# Editing a nanobody against a Streptomyces epimerase/dehydratase

The target is an NAD-dependent epimerase/dehydratase family protein from Streptomyces.

Target sequence: MSVLRPHLVYGPGDRWFVPALALLARRVPTWSRGPSALGSVVHVDDLARAVSALAVPDGPSGTDGVYHVAHPRPEPMREVVATVCRELGTPPPDGAVPVEEFRSLTARALPGLSEHQVDLIVQDHWYDTSRVWRDAGVTPGAGFRERFTDCSDWYRDHLSGLPARE

Starting nanobody, numbered sequentially along the chain: QVQLVESGGGLVQAGASLRLSCAASGSISDSYIILMGWYRQAPGKQRELVAAILSASGSTNYADSVKGRFTISRDRAKNMVYLQMNSLKPEDTAVYYCNFVAFGHFSSFASWGQGTQVTVSS

Computed backbone of the complex, before any changes:
């Protein structure tokens, strides 16, 4: 079976990725030391446009035709988190701690996040996604830092039911 | 996980109509669905998009070869998607697959059915 592999998806309906970043920034208000990890992110409308336009979703050998679906420009995850904080009115992280300490703080503050999910924030996790846009014949929209404001009202409404941090 | 079950395929004469149905089972909220669609694969060919419907906008997209003949629709309450195929041609002969794309944890996922054969004879 051919597989579309969307990466970090954001936009209306995302109850998981951006909400987790917002909560993380509130409960662990520090950066992981070192250069920012790069991540592949995609707006839900771009994902839908690419998938809808693909004429050939299968890959070679009939089962390993993986399309990585994300915006062509990987985003620094610090910029992703900072953009979320700015648009949602959450104080941004300040300072930095060693990555092992960051993982420990995060595991205590958000015990529902797996080690793999934390890795998506602190380790490079990006792909060359040029193939999906070429084969779909679709130009992706703006990247995360420019486009997130278009969906911030949806996230504010969704997050308004979350407990306030004491 | 969502399980997909296609039905409605068969052997028909050119010019006839068929209606394909796809049932999604499992606990999935309509609000998690990004798109639903139909794809087909003819012998010796790669799988191609036939029709898709986007959950957020309700917009539809069709392959050029089926525009005006095929119509995708959905029943949101039952998580069903349909493909009405009118004026069938021999070149529409293929295995037809339905597909859902939905939000998941820190990602999204796609599910595919096992396919239903459509054969159009002249």
């Amino acid at each position: 079976m051919s597989v579309l592999r969307p990466h970090l998806v954001y936009g209306p309906g995302d109850r998981w990725f951006v909400p987790a970043l917002a909560l993380l920034a509130r409960r662990v208000p520090t950066w992981s030391r070192g250069p920012s990890a790069l991540g592949s992110v995609v707006h839900v409308d771009d994902l839908a446009r690419a998938v809808s336009a693909l004429a050939v979703p299968d890959g070679p050998s009939g089962t390993d035709g993986v399309y990585h679906v994300a915006h062509p420009r990987p985003e620094p995850m610090r910029e992703v988190v900072a953009t979320v904080c700015r648009e949602l009115g959450t104080p941004p992280p300040d300072g930095a701690v060693p990555v092992e300490e960051f993982r420990s703080l995060t595991a205590r503050a958000l015990p529902g996040l797996s080690e793999h999910q934390v890795d998506l924030i602190v380790q490079d996790h990006w792909y060359d996604t040029s193939r999906v846009w070429r084969d779909a014949g679709v130009t992706p929209g703006a990247g995360f830092r420019e486009r997130f404001t278009d969906c911030s009202d949806w996230y504010r409404d969704h997050l308004s039911g979350l407990p306030a941090r004491e | 996980q969502v399980q997909l079950v296609e039905s409605g395929g068969g052997l028909v004469q050119a010019g006839a109509s068929l209606r394909l149905s796809c049932a999604a089972s499992g606990s999935i909220s309509d609000s998690y669905i990004i798109l639903m669609g139909w794809y087909r694969q003819a012998p010796g060919k790669q799988r191609e998009l036939v029709a898709a419907i986007l959950s957020a906008s309700g917009s539809t997209n069709y392959a050029d070869s089926v525009k005006g003949r095929f119509t995708i629709s959905r029943d949101r309450a039952k998580n069903m998607v349909y493909l009405q195929m009118n004026s069938l041609k021999p070149e529409d002969t293929a295995v037809y697959y339905c597909n859902f794309v939905a939000f998941g944890h820190f990602s999204s996922f796609a599910s595919w059915g096992q396919g239903t054969q459509v054969t159009v004879s002249s």

All structures and changes in binding described here are computed, and none has been checked by experiment.

## The CDRs along the target helix

The first variant combines p.Leu35Ile, p.Leu54Asp and p.Phe103Arg. Binder Leu35 rests on target Ala48 and Val51, Leu54 on target Ala48, and Phe103 on target Val9, Gly13 and Asp14. It ranks worse than the start, which remains the parent sequence. No reliable pose emerges, but aspartate may be a poor partner for the nonpolar Ala48.

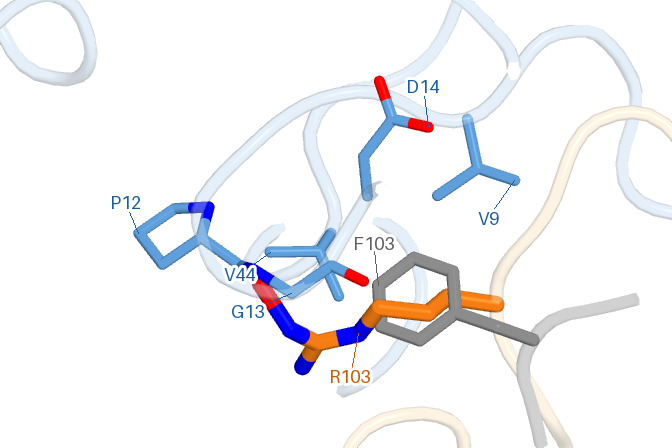
Edit p.Phe103Arg near target Val9, Gly13 and Asp14, with the old side chain gray, the new one orange and target residues blue. Only one of the repeated predictions is pictured each time, with dashes for its possible hydrogen bonds; the text goes by what most predictions agree on, which may be fewer bonds.

Next, p.Leu35Phe enlarges the CDR1 residue facing target Ala48 and Val51, while p.Val101Pro replaces a CDR3 valine that grazes Val51. The calculation disfavors the pair. The pose is uncertain; the ring may crowd the helix, or proline may distort CDR3.

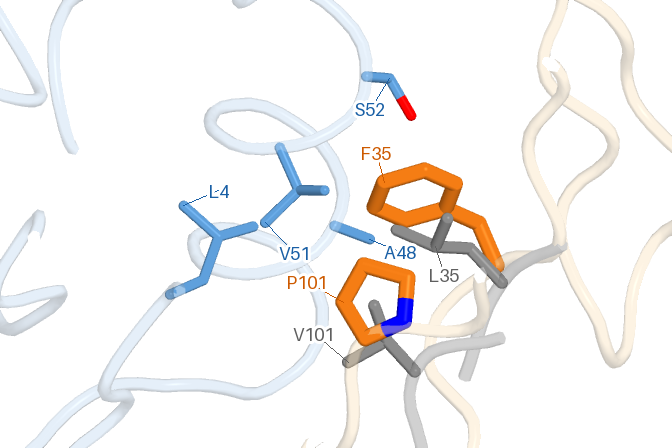
Edits p.Leu35Phe and p.Val101Pro, overlaid on the parent pose near target Ala48 and Val51.

Edits p.Leu35Val and p.Leu54Ile alter both leucines on target Ala48, and p.Ser107Gly removes a side chain skimming target Pro6, His7 and Val9. This variant ranks better and becomes the parent sequence. Binder Val35 and Ile54 keep the same partners, while Gly107 brushes only His7. Beta-branched side chains may fit the helix more neatly, though no edit is tested alone.

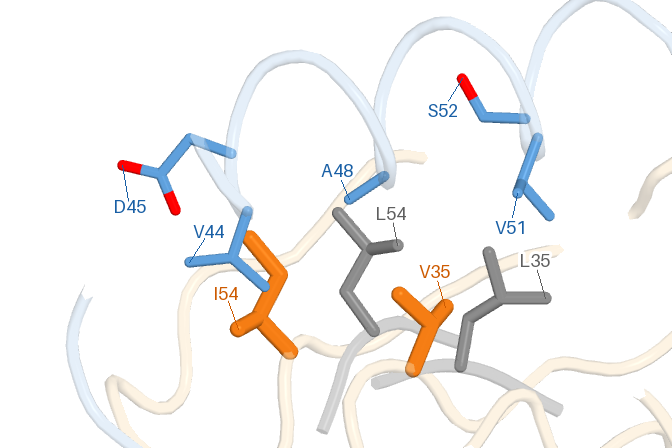
Edits p.Leu54Ile and p.Leu35Val beside target Ala48, Val51 and Ser52.

## The CDR3 pocket and the CDR2 flank

Now come p.Ala52Glu, p.Phe103Trp and p.Phe106Glu. Binder Ala52 grazes target Ser52, Phe103 covers the target's Gly13 loop, and Phe106 occupies a pocket including target Leu8, Trp16, Phe17 and Leu120. The set is predicted to weaken binding greatly. There is no dependable pose, but putting a charge in that greasy pocket is probably costly.

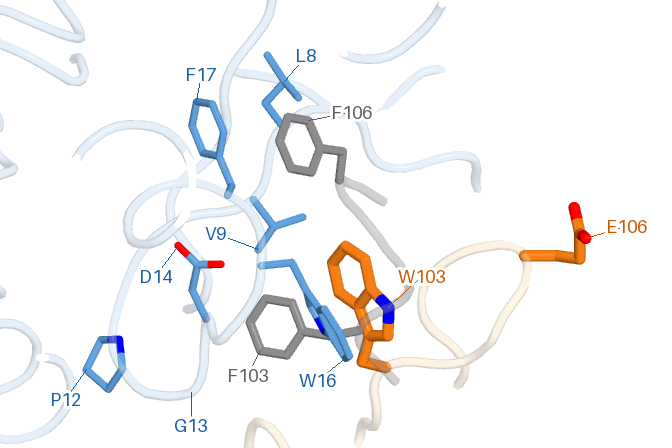
Edits p.Phe103Trp and p.Phe106Glu near target Gly13, Trp16 and Phe17.

In p.Ala52Gly, p.Ala56Ile and p.Ser108Ala, the old residues do little: binder Ala52 skims target Ser52, Ala56 has no steady partner, and Ser108 meets target Pro6. The ranking is essentially unchanged, so the parent sequence stays. In a shifted pose, binder Ile56 reaches target Pro12, Gly13 and Trp154, while binder positions 34, 103 and 108 lose contacts. Gains and losses may cancel.

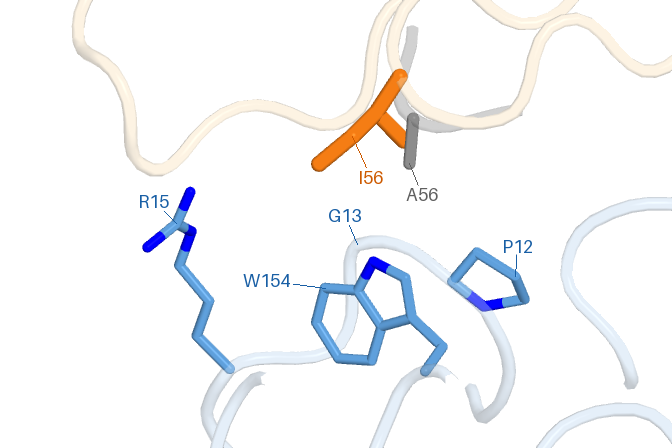
Edit p.Ala56Ile with target Pro12, Gly13 and Trp154.

Both p.Ala52Leu and p.Asn61Leu alter CDR2 residues facing target Ser52, which the alanine brushes and the asparagine presses against. The variant ranks far worse. Binder Leu52 now leans on the serine while Leu61 hardly reaches it, suggesting that this small polar site is ill suited to two leucines.

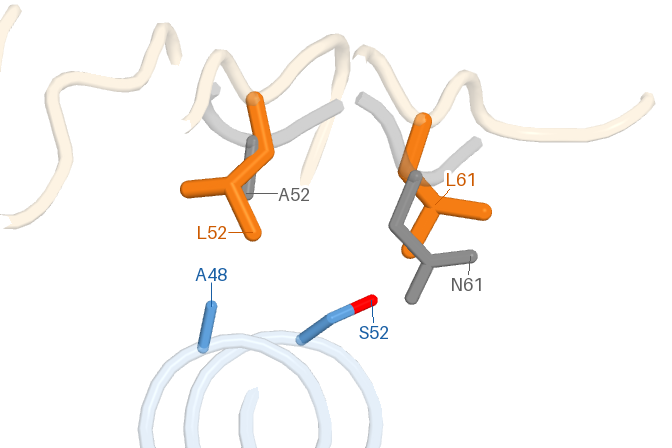
Edits p.Asn61Leu and p.Ala52Leu beside target Ala48 and Ser52.

Edit p.Val35Leu restores the original residue over target Ala48 and Val51, joined by p.Phe109Ser and p.Ala110Leu at CDR3 positions without steady contacts. The calculation strongly disfavors them. Binder Leu110 finds target Val3 and Leu4, but the pose shifts and Phe106 loses target Leu8 and Phe17. Loosening the pocket probably outweighs the gain.

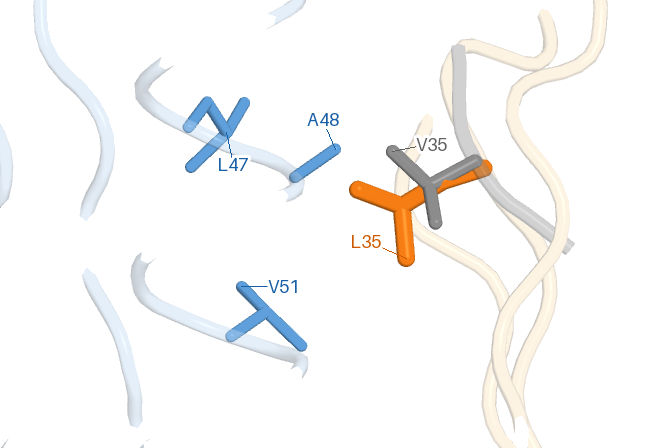
Edit p.Val35Leu against target Leu47, Ala48 and Val51.

With p.Ile54Phe and p.Asn61Gln, the residues on target Ala48 and Ser52 both grow. Predicted binding is much weaker. The binder cannot be placed reliably, and CDR2 may lack room for the added bulk.

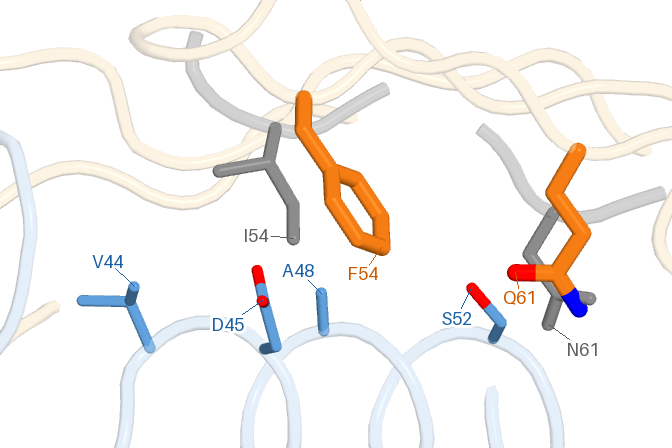
Edits p.Ile54Phe and p.Asn61Gln near target Asp45, Ala48 and Ser52.

Edits p.Phe103Met and p.Phe106Val remove the rings lying on the target's Gly13 loop and in its Phe17 pocket. The pair ranks worse. Binder Met103 retains target Val9 and Asp14, but Val106 only grazes target His116 and Gln117. Valine appears too short to fill the pocket.

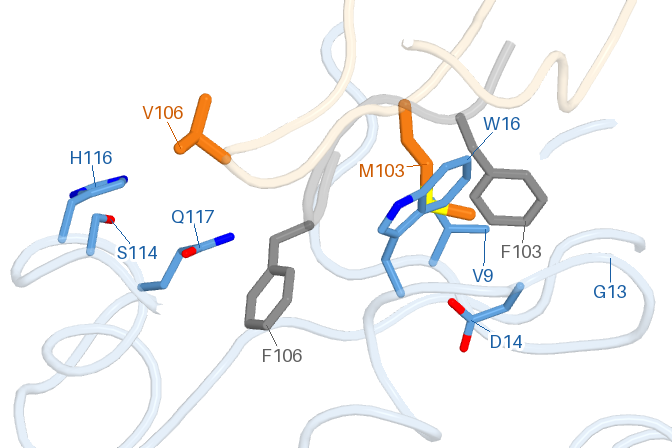
Edits p.Phe103Met and p.Phe106Val with target Val9, Asp14, His116 and Gln117.

Another variant pairs p.Ile54Met, at the contact with target Ala48, with p.Phe106Leu in the same pocket. It is predicted to impair binding severely. No trustworthy pose results, but hydrophobicity alone seems insufficient: shape probably matters at one or both sites.

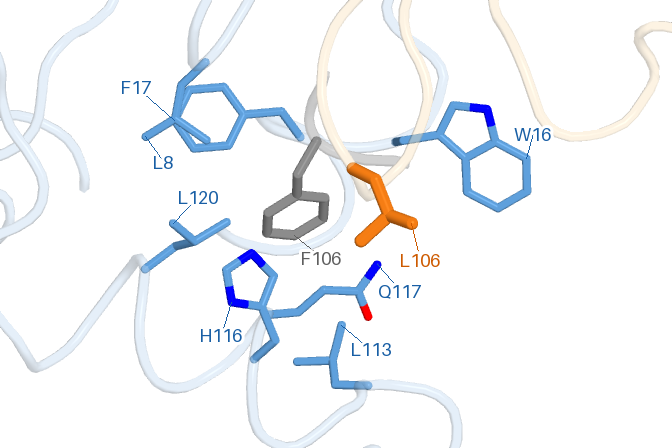
Edit p.Phe106Leu, overlaid on the parent pose among target Trp16, Phe17 and Leu120.

## Around the target's Pro12–Arg15 loop

Edits p.Ser31Tyr, p.Ile54Lys and p.Ala56Ile replace a serine hydrogen-bonded to target Arg15, the isoleucine on target Ala48 and an unengaged alanine. The result ranks far worse, and its pose is unresolved. Since binder Ile56 appears in an earlier neutral variant, suspicion falls on losing the serine or putting a charge against Ala48.

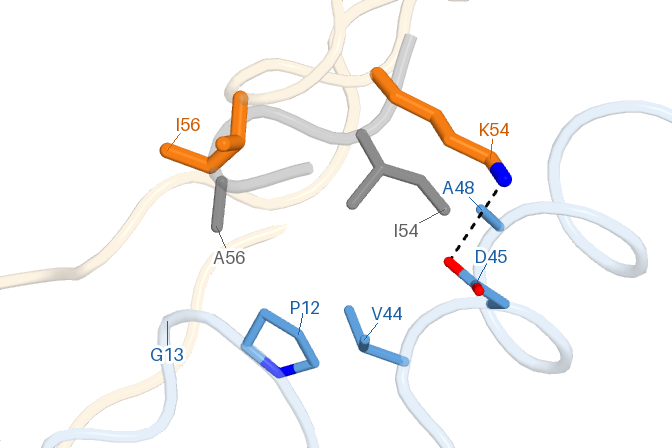
Edits p.Ile54Lys and p.Ala56Ile near target Pro12, Asp45 and Ala48.

Two arginines arrive with p.Ala56Arg and p.Phe103Arg, replacing that free alanine and the ring on target Val9, Gly13, Asp14 and Trp16. They are predicted to strengthen binding, and both enter the parent sequence. Binder Arg56 lies on target Pro12 and forms a salt bridge with target Asp45. Binder Arg103 hydrogen-bonds to the Pro12 backbone and packs against target Gly13, Asp14 and Val44. Arginine's long stem and charged tip plausibly suit this acidic, partly nonpolar patch. Arg103 is also in the disfavored first variant, so its companions evidently matter.

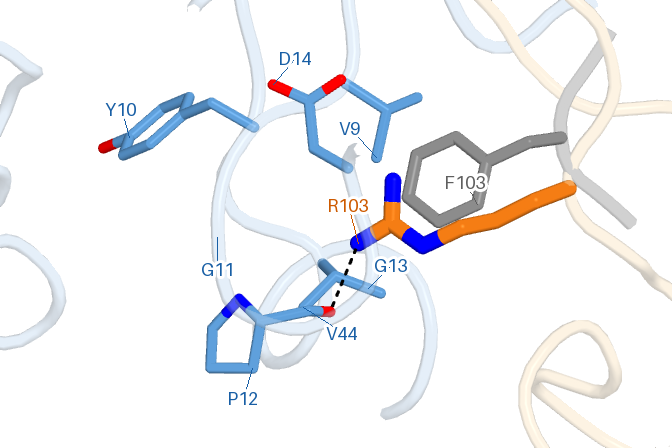
Edit p.Phe103Arg beside target Pro12, Gly13, Asp14 and Val44.

The reversal p.Arg103Phe removes that backbone bond, alongside p.His105Pro at a contact with target Trp16 and p.Ala110Leu at a faint one with target Met1. This set is strongly disfavored. The binder docks differently, with Phe103 on target Pro6, Leu47 and Val51, and Pro105 out of contact. The lost anchor or proline's rigidity may redirect CDR3.

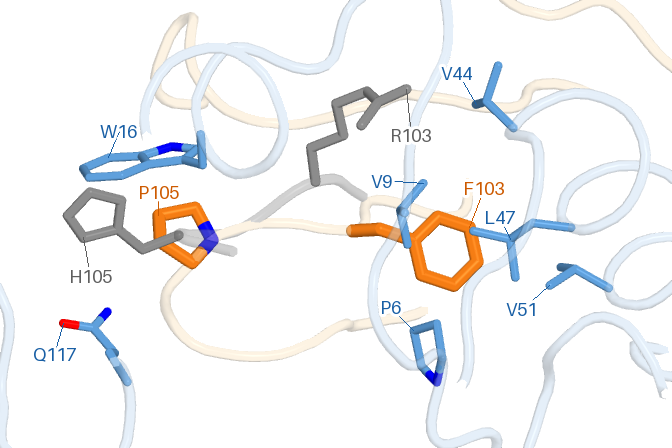
Edits p.Arg103Phe and p.His105Pro with target Pro6, Trp16, Leu47 and Val51.

## The helix face and the CDR1 rim

Edits p.Val35Phe, p.Ala52Pro and p.Gly107Ala enlarge three small residues. Binder Val35 meets target Ala48, Val51 and Ser52, Ala52 shares that serine, and Gly107 skims target His7 and Val9. The variant ranks far worse. Without a credible pose, crowding is only an inference, though it fits the earlier phenylalanine at binder position 35.

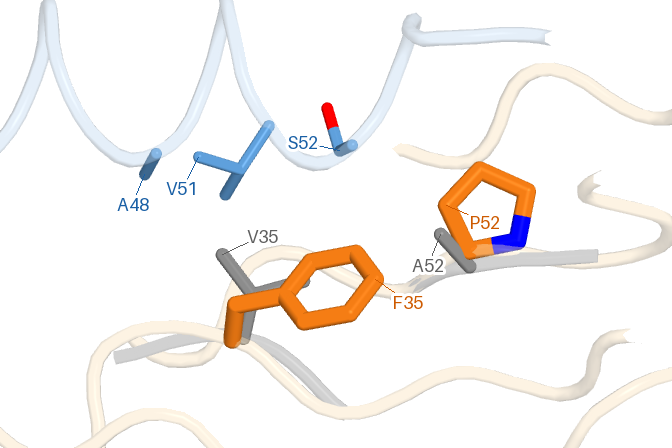
Edits p.Val35Phe and p.Ala52Pro, overlaid on the parent pose by target Ala48, Val51 and Ser52.

Next, p.Tyr32Asp replaces a CDR1 ring resting on target Arg15, and p.Ala110Gln an alanine brushing target Met1. The calculation favors the pair, and both are carried forward. Binder Asp32 forms a salt bridge with Arg15, while Gln110 has no steady partner, making charge pairing the likelier explanation.

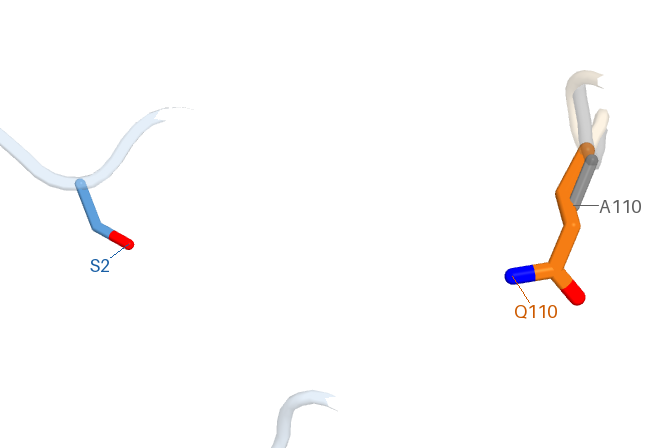
Edit p.Ala110Gln near target Ser2.

## CDR3 and its neighbors

Edits p.Ala52Val, p.Arg56Leu and p.Phe106Met change the binder's contact with target Ser52, its salt bridge to target Asp45 and its pocket ring. Together they are predicted to weaken binding sharply. The pose is indeterminate, but leucine cannot pair with a charge, and methionine may fill the pocket less well.

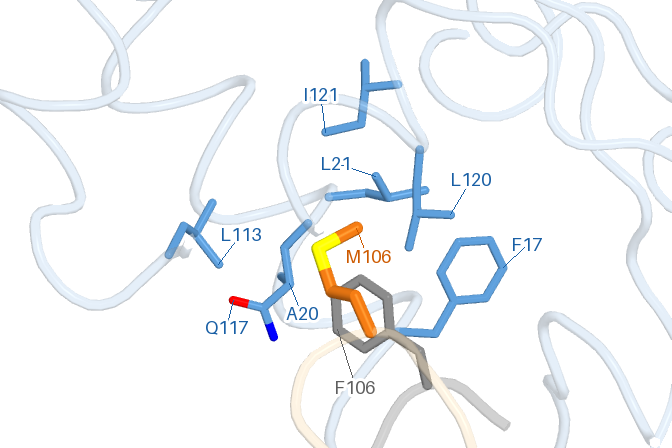
Edit p.Phe106Met among target Phe17, Ala20, Leu113 and Leu120.

Another variant combines p.Val101Leu, p.Gly104Arg, p.Phe106Trp and p.Ser108Ala. Binder Phe106 sits in the pocket, while Val101 grazes target Val51, Gly104 target Trp16, and Ser108 target His7, Val9 and Leu47. Predicted binding improves, and all four join the parent sequence. Binder Trp106 adds target Leu120 and Ile121 and a hydrogen bond to the Trp16 backbone. Binder Leu101 reaches target Leu4, Leu47 and Val51, Ala108 meets target Pro6, and Arg104 has no steady contact. Fuller nonpolar packing probably helps, though the credit cannot be divided.

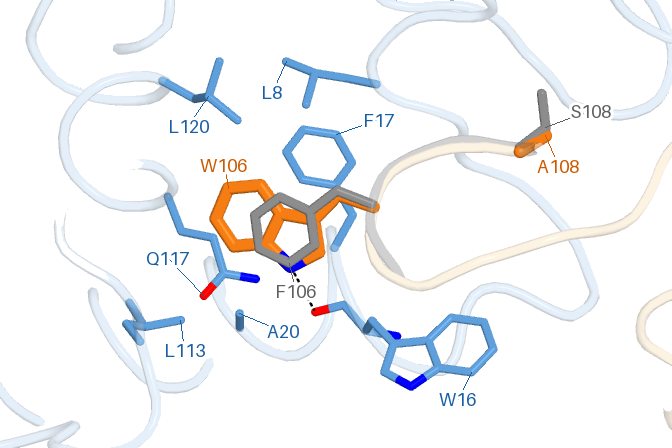
Edits p.Phe106Trp and p.Ser108Ala with target Leu8, Trp16, Phe17 and Leu120.

Consider p.Ile34Arg, p.Asn61Asp, p.Arg103Lys and p.His105Ser. Binder Ile34 covers target Val44 and Ala48, Asn61 bonds to the target backbone at Ser52, Arg103 does so at Gly11 and Pro12, and His105 skims target Trp16 and Gln117. The variant ranks far worse and is dropped. No clear pose forms; new charges may suit the helix poorly, and lysine may not reproduce arginine's hydrogen bonds.

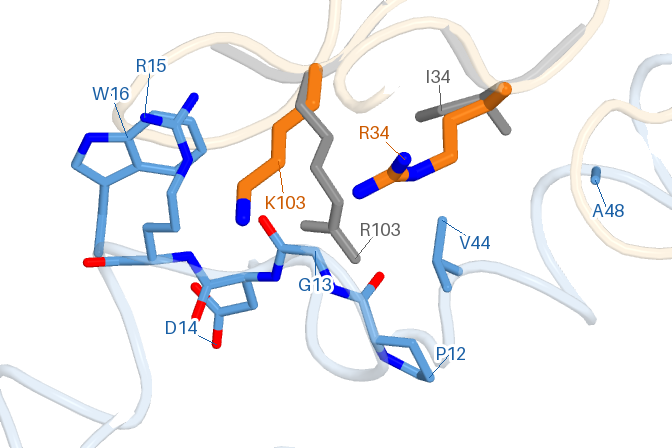
Edits p.Arg103Lys and p.Ile34Arg, overlaid on the parent pose near target Pro12, Asp14, Val44 and Ala48.

## The whole interface

The best design ranks far better than the start. It carries p.Tyr32Asp, p.Leu35Val, p.Leu54Ile, p.Ala56Arg, p.Val101Leu, p.Phe103Arg, p.Gly104Arg, p.Phe106Trp, p.Ser107Gly, p.Ser108Ala and p.Ala110Gln, and its interface is modelled with confidence.

Final sequence: QVQLVESGGGLVQAGASLRLSCAASGSISDSDIIVMGWYRQAPGKQRELVAAIISRSGSTNYADSVKGRFTISRDRAKNMVYLQMNSLKPEDTAVYYCNFLARRHWGAFQSWGQGTQVTVSS

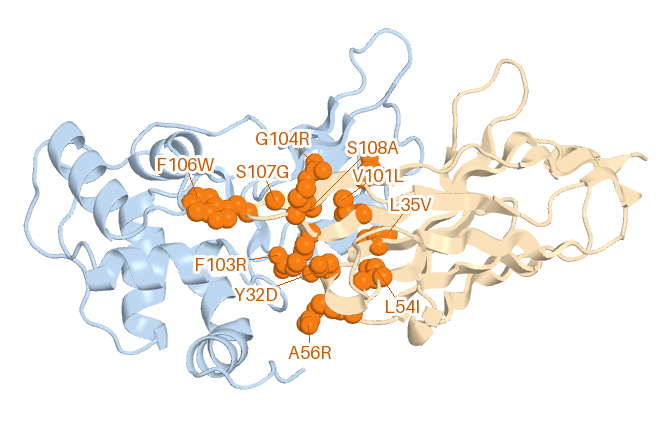
The final complex, with the target pale blue, the binder pale orange and side chains that differ from the start as orange spheres.

The predictions favor a large aromatic at binder position 106, filling the pocket around target Trp16 and Phe17. Against the target helix they favor closely fitting aliphatic residues: binder Ile34, Val35, Ala52, Ile54 and Leu101. Polar anchors surround this core, with binder Asp32 paired to target Arg15, Arg56 to target Asp45, and Asn61 and Arg103 bonded to the target backbone.

They disfavor a nonaromatic residue at binder position 106, anything larger than alanine at 52, added bulk at 35, and charge or a different shape at 54. Because every variant changes several residues, these preferences are inferred from combinations.